# Reading the interface of a minibinder against an FMN reductase-like protein

The target was an NADPH-dependent FMN reductase-like domain-containing protein from Bacillales.

Target sequence: MADRNLKIAMICGSLRKQSYNRKLLEVMIEKKPSHWQMKEIEIDTIPFFNQDIEAEGDPESVQQLKEAIDEAIDEADGVIVVSPEYNSGSPAVLKNALDWASRPAKGTVLKHKPFALAGASPGGAGTVQSQGQTRQTLLTLDAYIMPGPKIMVGSVHNKLSEDQSEIADEATIKRVEKFLSAFEEWMLHFK

Starting minibinder: SRLIMQLIEAAQYGEGRSPAEILAYIERRGFDELAAIFREAYPLSENGDVDDIYYYMIKIIRLRQ

The predicted pose of the binder on its target:
Amino acid sequence: MADRNLKIAMICGSLRKQSYNRKLLEVMIEKKPSHWQMKEIEIDTIPFFNQDIEAEGDPESVQQLKEAIDEAIDEADGVIVVSPEYNSGSPAVLKNALDWASRPAKGTVLKHKPFALAGASPGGAGTVQSQGQTRQTLLTLDAYIMPGPKIMVGSVHNKLSEDQSEIADEATIKRVEKFLSAFEEWMLHFK
Amino acid sequence: SRLIMQLIEAAQYGEGRSPAEILAYIERRGFDELAAIFREAYPLSENGDVDDIYYYMIKIIRLRQ
């Protein structure tokens, strides 16, 4: 690849250290092209979005957290969201991060940013409904969501290594490799 | 590019739809070059899986630039 330093921001919708979605993210880090710089955006410390906080000019500590999220997204060539599905929907922490990043609506860092969605769950559908909700939010904000391939790892508890430390299912890993390859081509369309 | 914007539109229409329905939409919109790319990608896909079709379409569009 001629471009050596593609920056990929990652957002993990699970805060749990042993989550299946952390394991999926780790597959992506292991299988990424060598010229990708992948960096996770920290989303767990910013408070719930609140227009009163925004209207007051954001307290300095909240302003610093929002600026960090905005800068990570703005600097990235693309964003990969890896998220569980809680109660047929997306996690509150993920929606909150997107809500903050969407502000101000004019000139949001999300507009025209390439995105790809992935998720893993023990359920058979593998986060299809959570991805649908996140897709709806991102489409409203004019993000450029890769149409496919999508990563929806169902029954993920059956796809782990013997010691359960990582995802080891060969078919799943190959799908992740195709997903990453497609996302590189997707991002390059917008550079 | 125009092809990528057309692909984004077709993919939004195509959620939950068959390859035939997606291609029909593309043709109905007059996206002739995208339709040709869809037809080129289809036989490369695994049994017409829509995600596979999109995978090959993204690559074909890039190769033509």

The site combined a target loop, running from Y144 to K150, with a helical stretch from K178 to F190 and the helical residues R135 and L139. The 65-residue binder faced it with helix 1, helix 4 and its C-terminal tail. All mutations below were made in the binder. Every structure and binding effect was computed, and none was measured.

## Mutant 1

The predicted binding call for I to L at position 60 with R to P at position 64 was a gain. Position 60 had no lasting target contact before or after. Unlike R64, the binder's P64 rested against target H189, and its neighbour L63 settled onto target L188 and H189. Binder R62 gave up its contact with L188 and its salt bridge to E185. Proline restricts the backbone and may have redirected the tail, though neither mutation was tested alone. Both were carried forward.

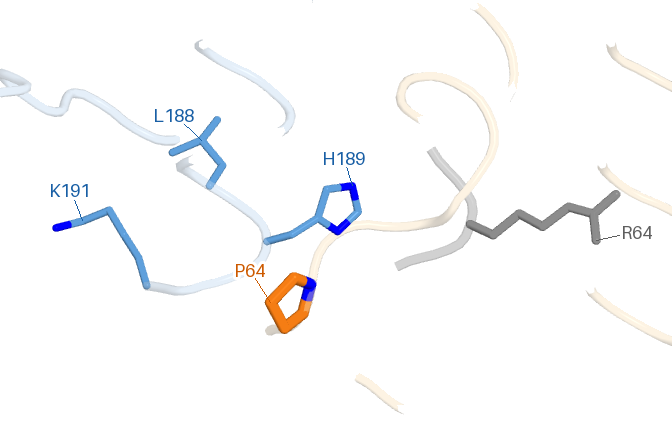
R to P at position 64 near target L188, H189 and K191, with the old binder overlaid on the new pose (old side chain gray, new orange, target residues blue). Dashes in these pictures mark polar contacts in a single prediction; the description keeps to bonds found in a majority of the models.

## Mutant 2

With Q to E at position 12, affinity was estimated to be close to that of the best design so far. Glutamate touched target L139 as the similarly shaped glutamine had, while binder I58 lost contact with target P147. The added charge seemed tolerated, but the mutation was not kept.

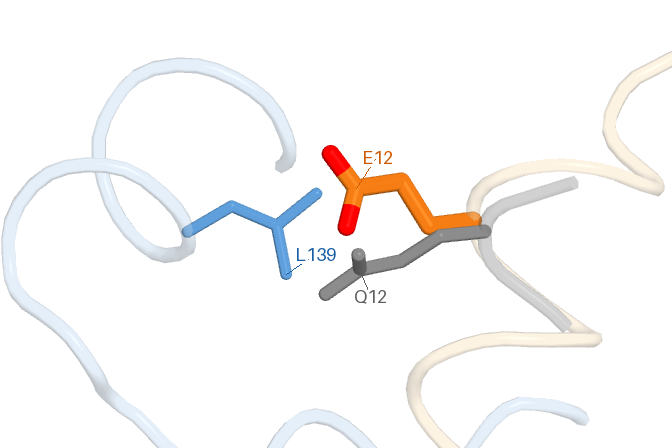
Q to E at position 12 beside target L139.

## Mutant 3

L to V at position 7 with Q to L at position 12 brought a large predicted loss in complex formation. Binder L7 had lain against target P147, and Q12 against target L139, but the mutant could not be placed reliably. The shorter, β-branched valine may have reached the loop poorly or weakened helix 1, although L12 could also have been responsible.

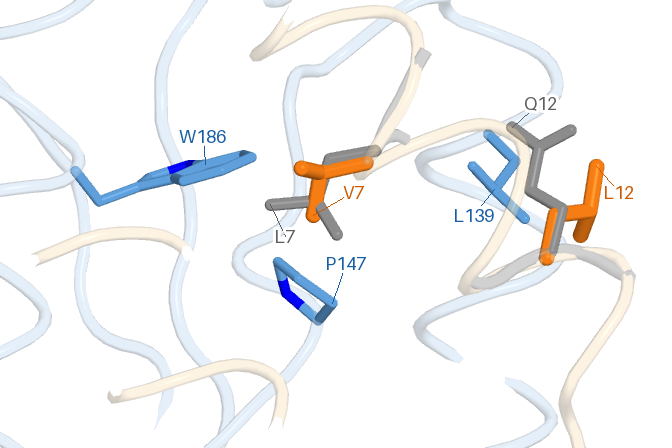
L to V at position 7 and Q to L at position 12, overlaid on the earlier pose, with target L139, P147 and W186.

## Mutant 4

Modelling indicated that I to R at position 61 with L to K at position 63 greatly weakened the interface. Binder R61 still met target H189, but K63 abandoned the leucine's contacts with L188 and H189. Binder I4 and P64 also came away from H189. Although binder R62 regained its salt bridge to target E185, this apparently did not make up for the lost nonpolar packing.

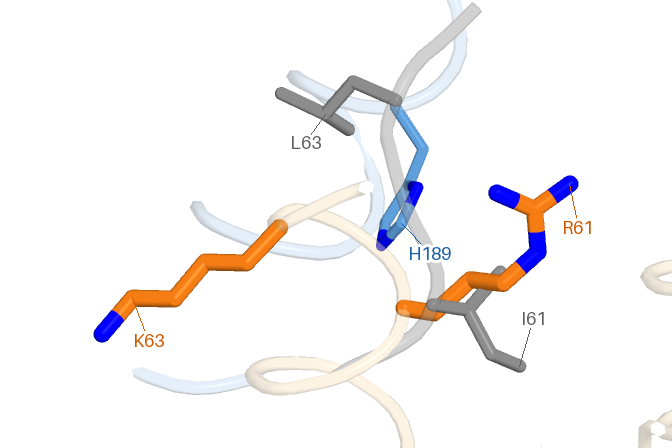
I to R at position 61 and L to K at position 63 near target H189, with the old binder overlaid on the new pose.

## Mutant 5

For D to F at position 51 with K to R at position 59, the computed binding call was a large loss. Binder D51 had held target K150 through a salt bridge and a hydrogen bond to its backbone. Phenylalanine made neither, though it reached target I151, R175 and K178. Binder R59 kept the hydrogen bond to target S181 and added contact with E185. Wider contact may have been a poor trade for the polar bonds at position 51.

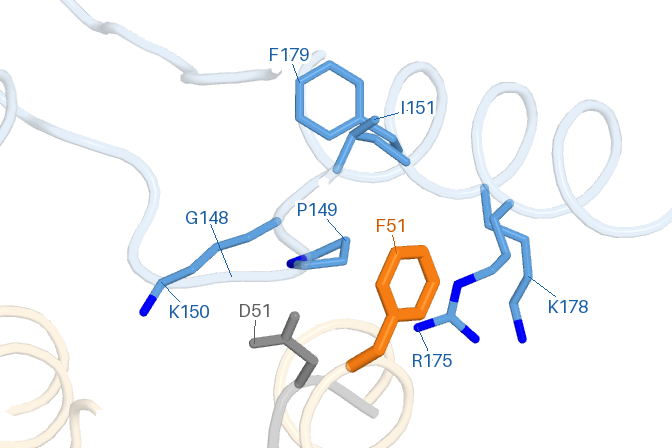
D to F at position 51 with target residues including P149, K150, I151, R175 and K178.

## Mutant 6

The mutant with I to M at position 8 and L to E at position 63 had a lower estimated affinity than the best design so far. Binder M8 kept the contacts with target Y144 and W186 and added F190. E63, however, left target L188 and H189, and binder P64 lost H189 too. Repulsion from nearby target E185 was one plausible contributor.

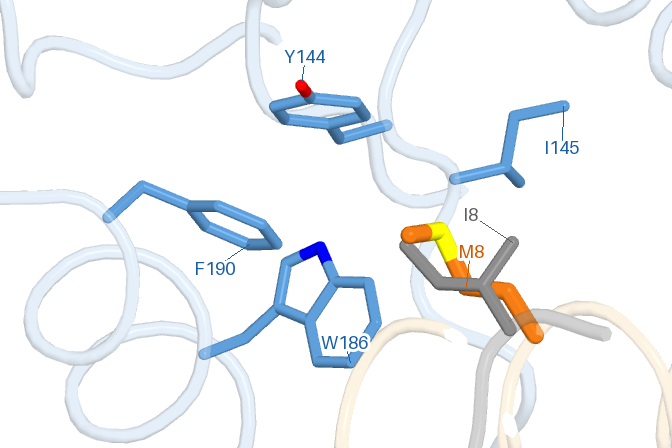
I to M at position 8 with target Y144, I145, W186 and F190.

## Mutant 7

For Y to H at position 54 with L to F at position 63, the predicted consequence for complex formation was a large loss. Binder H54 stayed against target P147 and G148 and added a hydrogen bond to the P147 backbone. F63 only grazed target E185, giving up L188 and H189. The rigid ring may have fitted poorly there, but its effect could not be separated from the histidine's.

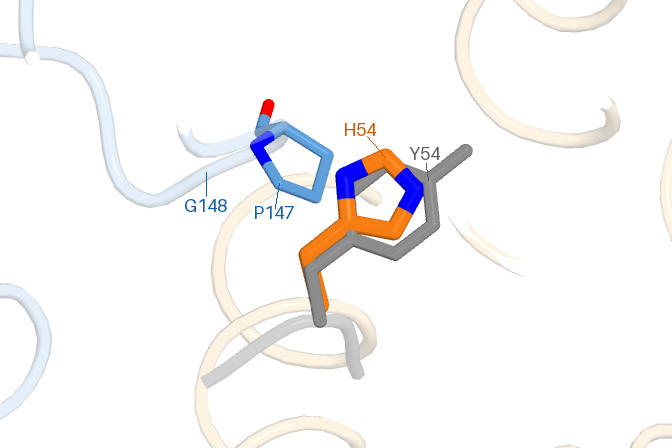
Y to H at position 54 beside target P147 and G148.

## Mutant 8

L to R at position 7 with I to Q at position 8 severely weakened the modelled interface, and no dependable binding pose emerged. The original binder residues had covered target P147, Y144 and W186. Charged and polar replacements were probably ill suited to these rings, since burying such groups strips away their water.

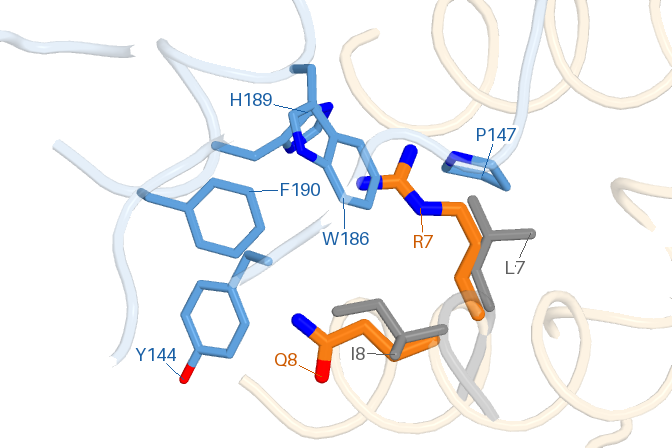
L to R at position 7 and I to Q at position 8, overlaid on the earlier pose, with target residues including Y144, P147 and W186.

## Mutant 9

The predicted binding call for M to Y at position 5 with Q to M at position 12 was a loss. Binder Y5 still met target Y144, and M12 still met L139. Both Y5 and binder I8 gained target F190, while binder I58 lost P147. These contacts did not clearly explain the decline.

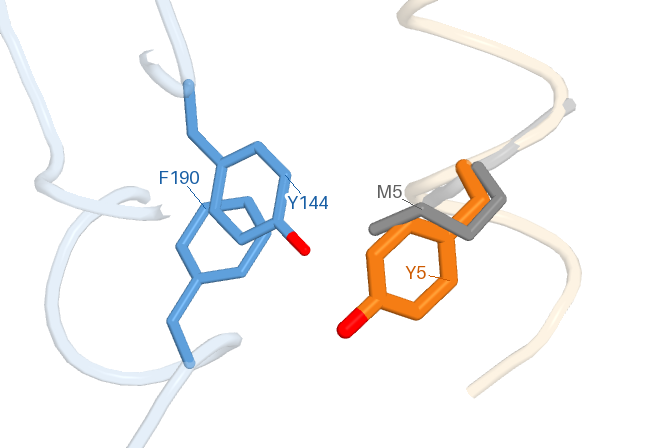
M to Y at position 5 with target Y144 and F190.

## Mutant 10

With Q to L at position 12 and P to Y at position 64, estimated affinity fell far below that of the best design so far. Binder L12 preserved the contact with target L139, but Y64 lost the proline's hold on H189. Binder L63 left target L188 and H189, and R62 returned to E185 and L188. This reversal of the first mutant's rearrangement supported the idea that P64 organized the tail, without excluding a cost from L12.

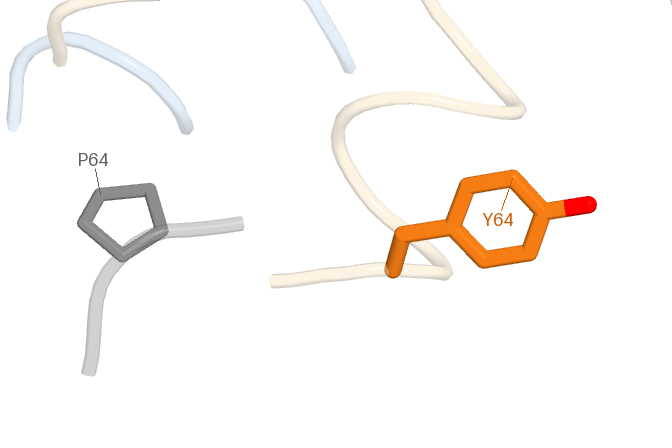
P to Y at position 64, with the old binder overlaid on the new pose and no target residue near enough to draw.

## Mutant 11

A to T at position 11 with L to Q at position 63 gave a large computed loss in complex formation. Binder T11 touched target P147 as alanine had. Q63 kept target H189 but lost L188, and binder P64 slipped off H189. Poorer tail packing or the larger, β-branched threonine in helix 1 could each have contributed.

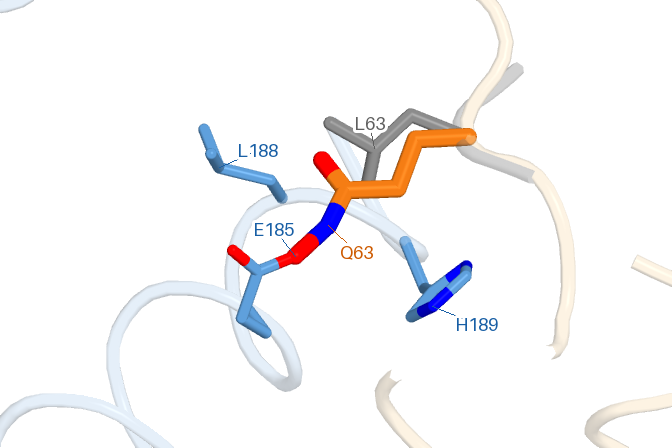
L to Q at position 63 with target E185, L188 and H189.

## Mutant 12

According to the model, Y to F at position 55 with L to E at position 63 weakened the interface. Without the hydroxyl, binder F55 still lay against target P149, K178 and A182. E63 lost target L188 and merely brushed H189. Both mutants carrying E63 had thus fared worse, which cast suspicion on the glutamate without isolating it.

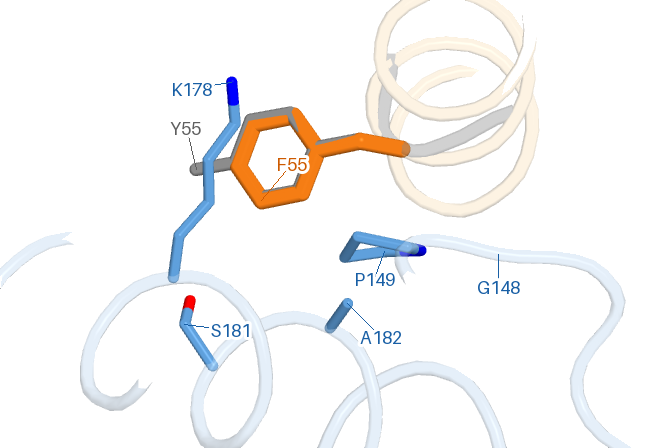
Y to F at position 55 with target residues including P149, K178 and A182.

## Mutant 13

The computed binding call for D to Q at position 51 with Y to G at position 54 was a large loss. Binder D51 and Y54 had together spanned the target loop from P147 to K150, and the mutant found no reliable placement. Glycine removed the whole aromatic side chain and probably loosened helix 4, while glutamine lacked the charge to pair with K150.

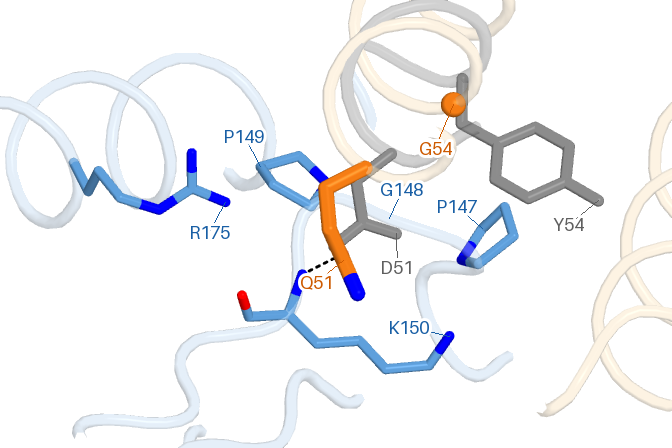
D to Q at position 51 and Y to G at position 54 with target P147 through K150 and R175.

## Mutant 14

For L to R at position 63 alone, affinity was estimated to be near that of the best design so far. Arginine retained the contacts with target L188 and H189, presumably through its long aliphatic stem, and added a salt bridge to E185. Binder P64 lost H189, so that contact appeared dispensable here. Position 63 could evidently accept a charged residue that maintained the packing, but leucine stayed in the design.

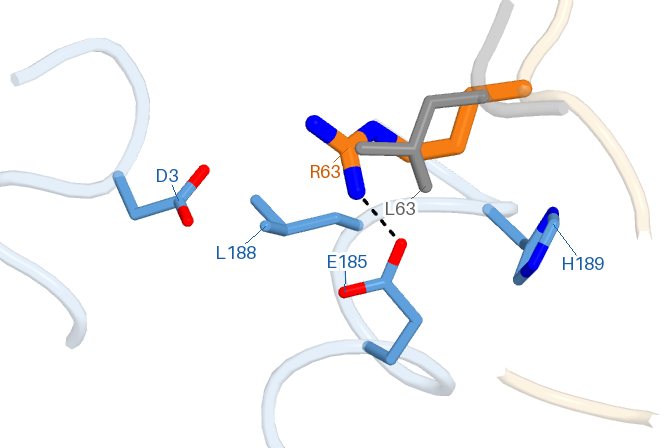
L to R at position 63 with target D3, E185, L188 and H189.

## Mutant 15

For R to P at position 62, the predicted consequence for complex formation was a gain. Both residues only skimmed target H189, so the contacts offered no explanation. A second proline may have stiffened the tail in a shape suited to the site. The mutation was carried forward.

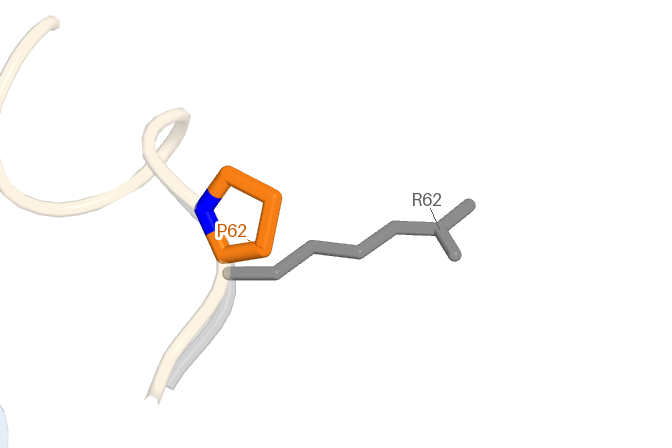
R to P at position 62, with no target residue near enough to draw.

## Mutant 16

Modelling indicated that P to A at position 19 with P to A at position 43 strengthened the interface. These positions, in binder helices 2 and 3, made no persistent target contact before or after. Alanine favors helices, whereas proline lacks the backbone NH used in helical hydrogen bonds, so a steadier fold was a plausible cause. Both mutations were kept, and their separate shares remained unknown.

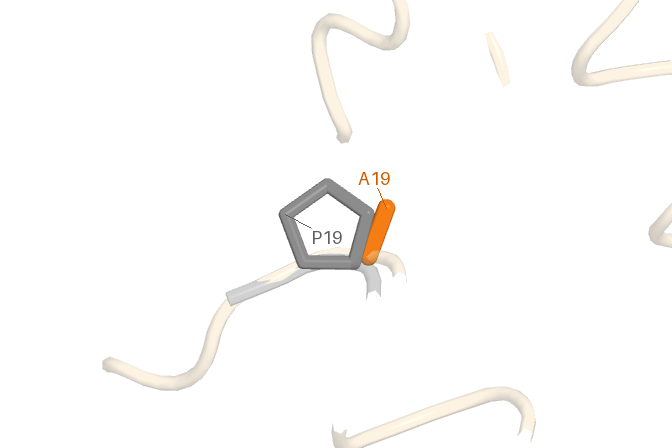
P to A at position 19, with no target residue within drawing range.

## Mutant 17

The predicted binding call for D to N at position 51 was essentially no change. Asparagine kept the contact with target P149 and the hydrogen bond to the K150 backbone, but lost the salt bridge. Binder E15 paired with K150 instead, perhaps compensating. A negative charge at position 51 therefore seemed optional, though aspartate was retained.

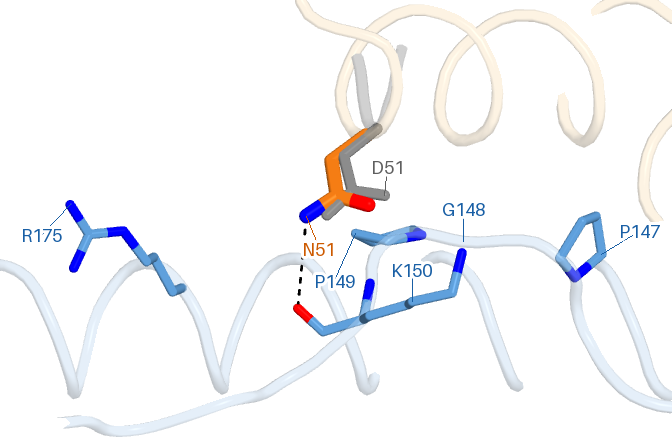
D to N at position 51 with target P147 through K150 and R175.

## Mutant 18

With I to L at position 4 and I to V at position 58, estimated affinity was lower than that of the best design so far. Binder L4 kept target H189 and F190 but lost W186. V58 kept target E185, W186 and its backbone hydrogen bond to H189, but no longer reached M146. Even these conservative mutations may have left gaps in the hydrophobic centre of the interface.

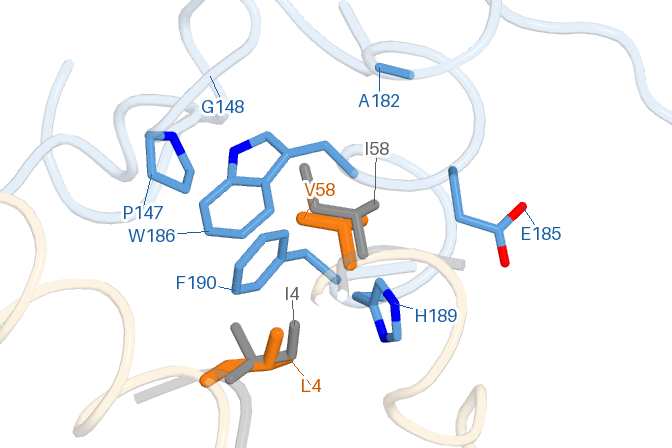
I to L at position 4 and I to V at position 58 with target residues including E185, W186, H189 and F190.

## The best design and what the target favors

Mutant 16 was the best overall and was predicted to bind far better than the start. It carried P to A at positions 19 and 43, I to L at position 60, and R to P at positions 62 and 64.

Final sequence: SRLIMQLIEAAQYGEGRSAAEILAYIERRGFDELAAIFREAYALSENGDVDDIYYYMIKLIPLPQ

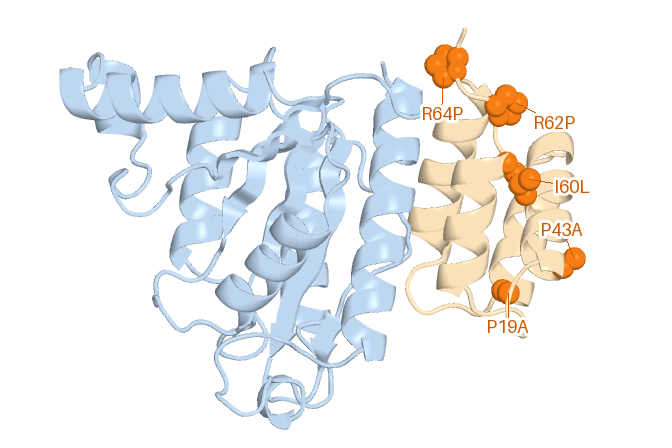
The final complex, with the target pale blue, the binder pale orange and side chains that differ from the start as orange spheres.

The predictions favored a closely fitted nonpolar face. On binder helix 1, I4, M5, L7, I8 and A11 covered target Y144, P147, W186, H189 and F190. On helix 4, the aromatic Y54 and Y55 lay along target P147 to P149, and I58 reached M146 and W186. Since these positions were only mutated in pairs, their individual requirements remained inferences.

Polar contacts bordered this face, joining binder E15, D52 and K59 to target R135, K178 and S181, respectively. Position 51 did best with a short hydrogen-bonding side chain, D or N, for the backbone of target K150, and position 12 accepted Q or E.

In the tail, the predictions favored I61 against target H189, L or R at position 63 against L188 and H189, and prolines at 62 and 64. Away from the site, they preferred the alanine pair to the prolines in helices 2 and 3. They disfavored combinations that shortened the nonpolar face or made it polar, removed the hydrogen bond at position 51, or drew position 63 off target L188, even when new contacts appeared elsewhere.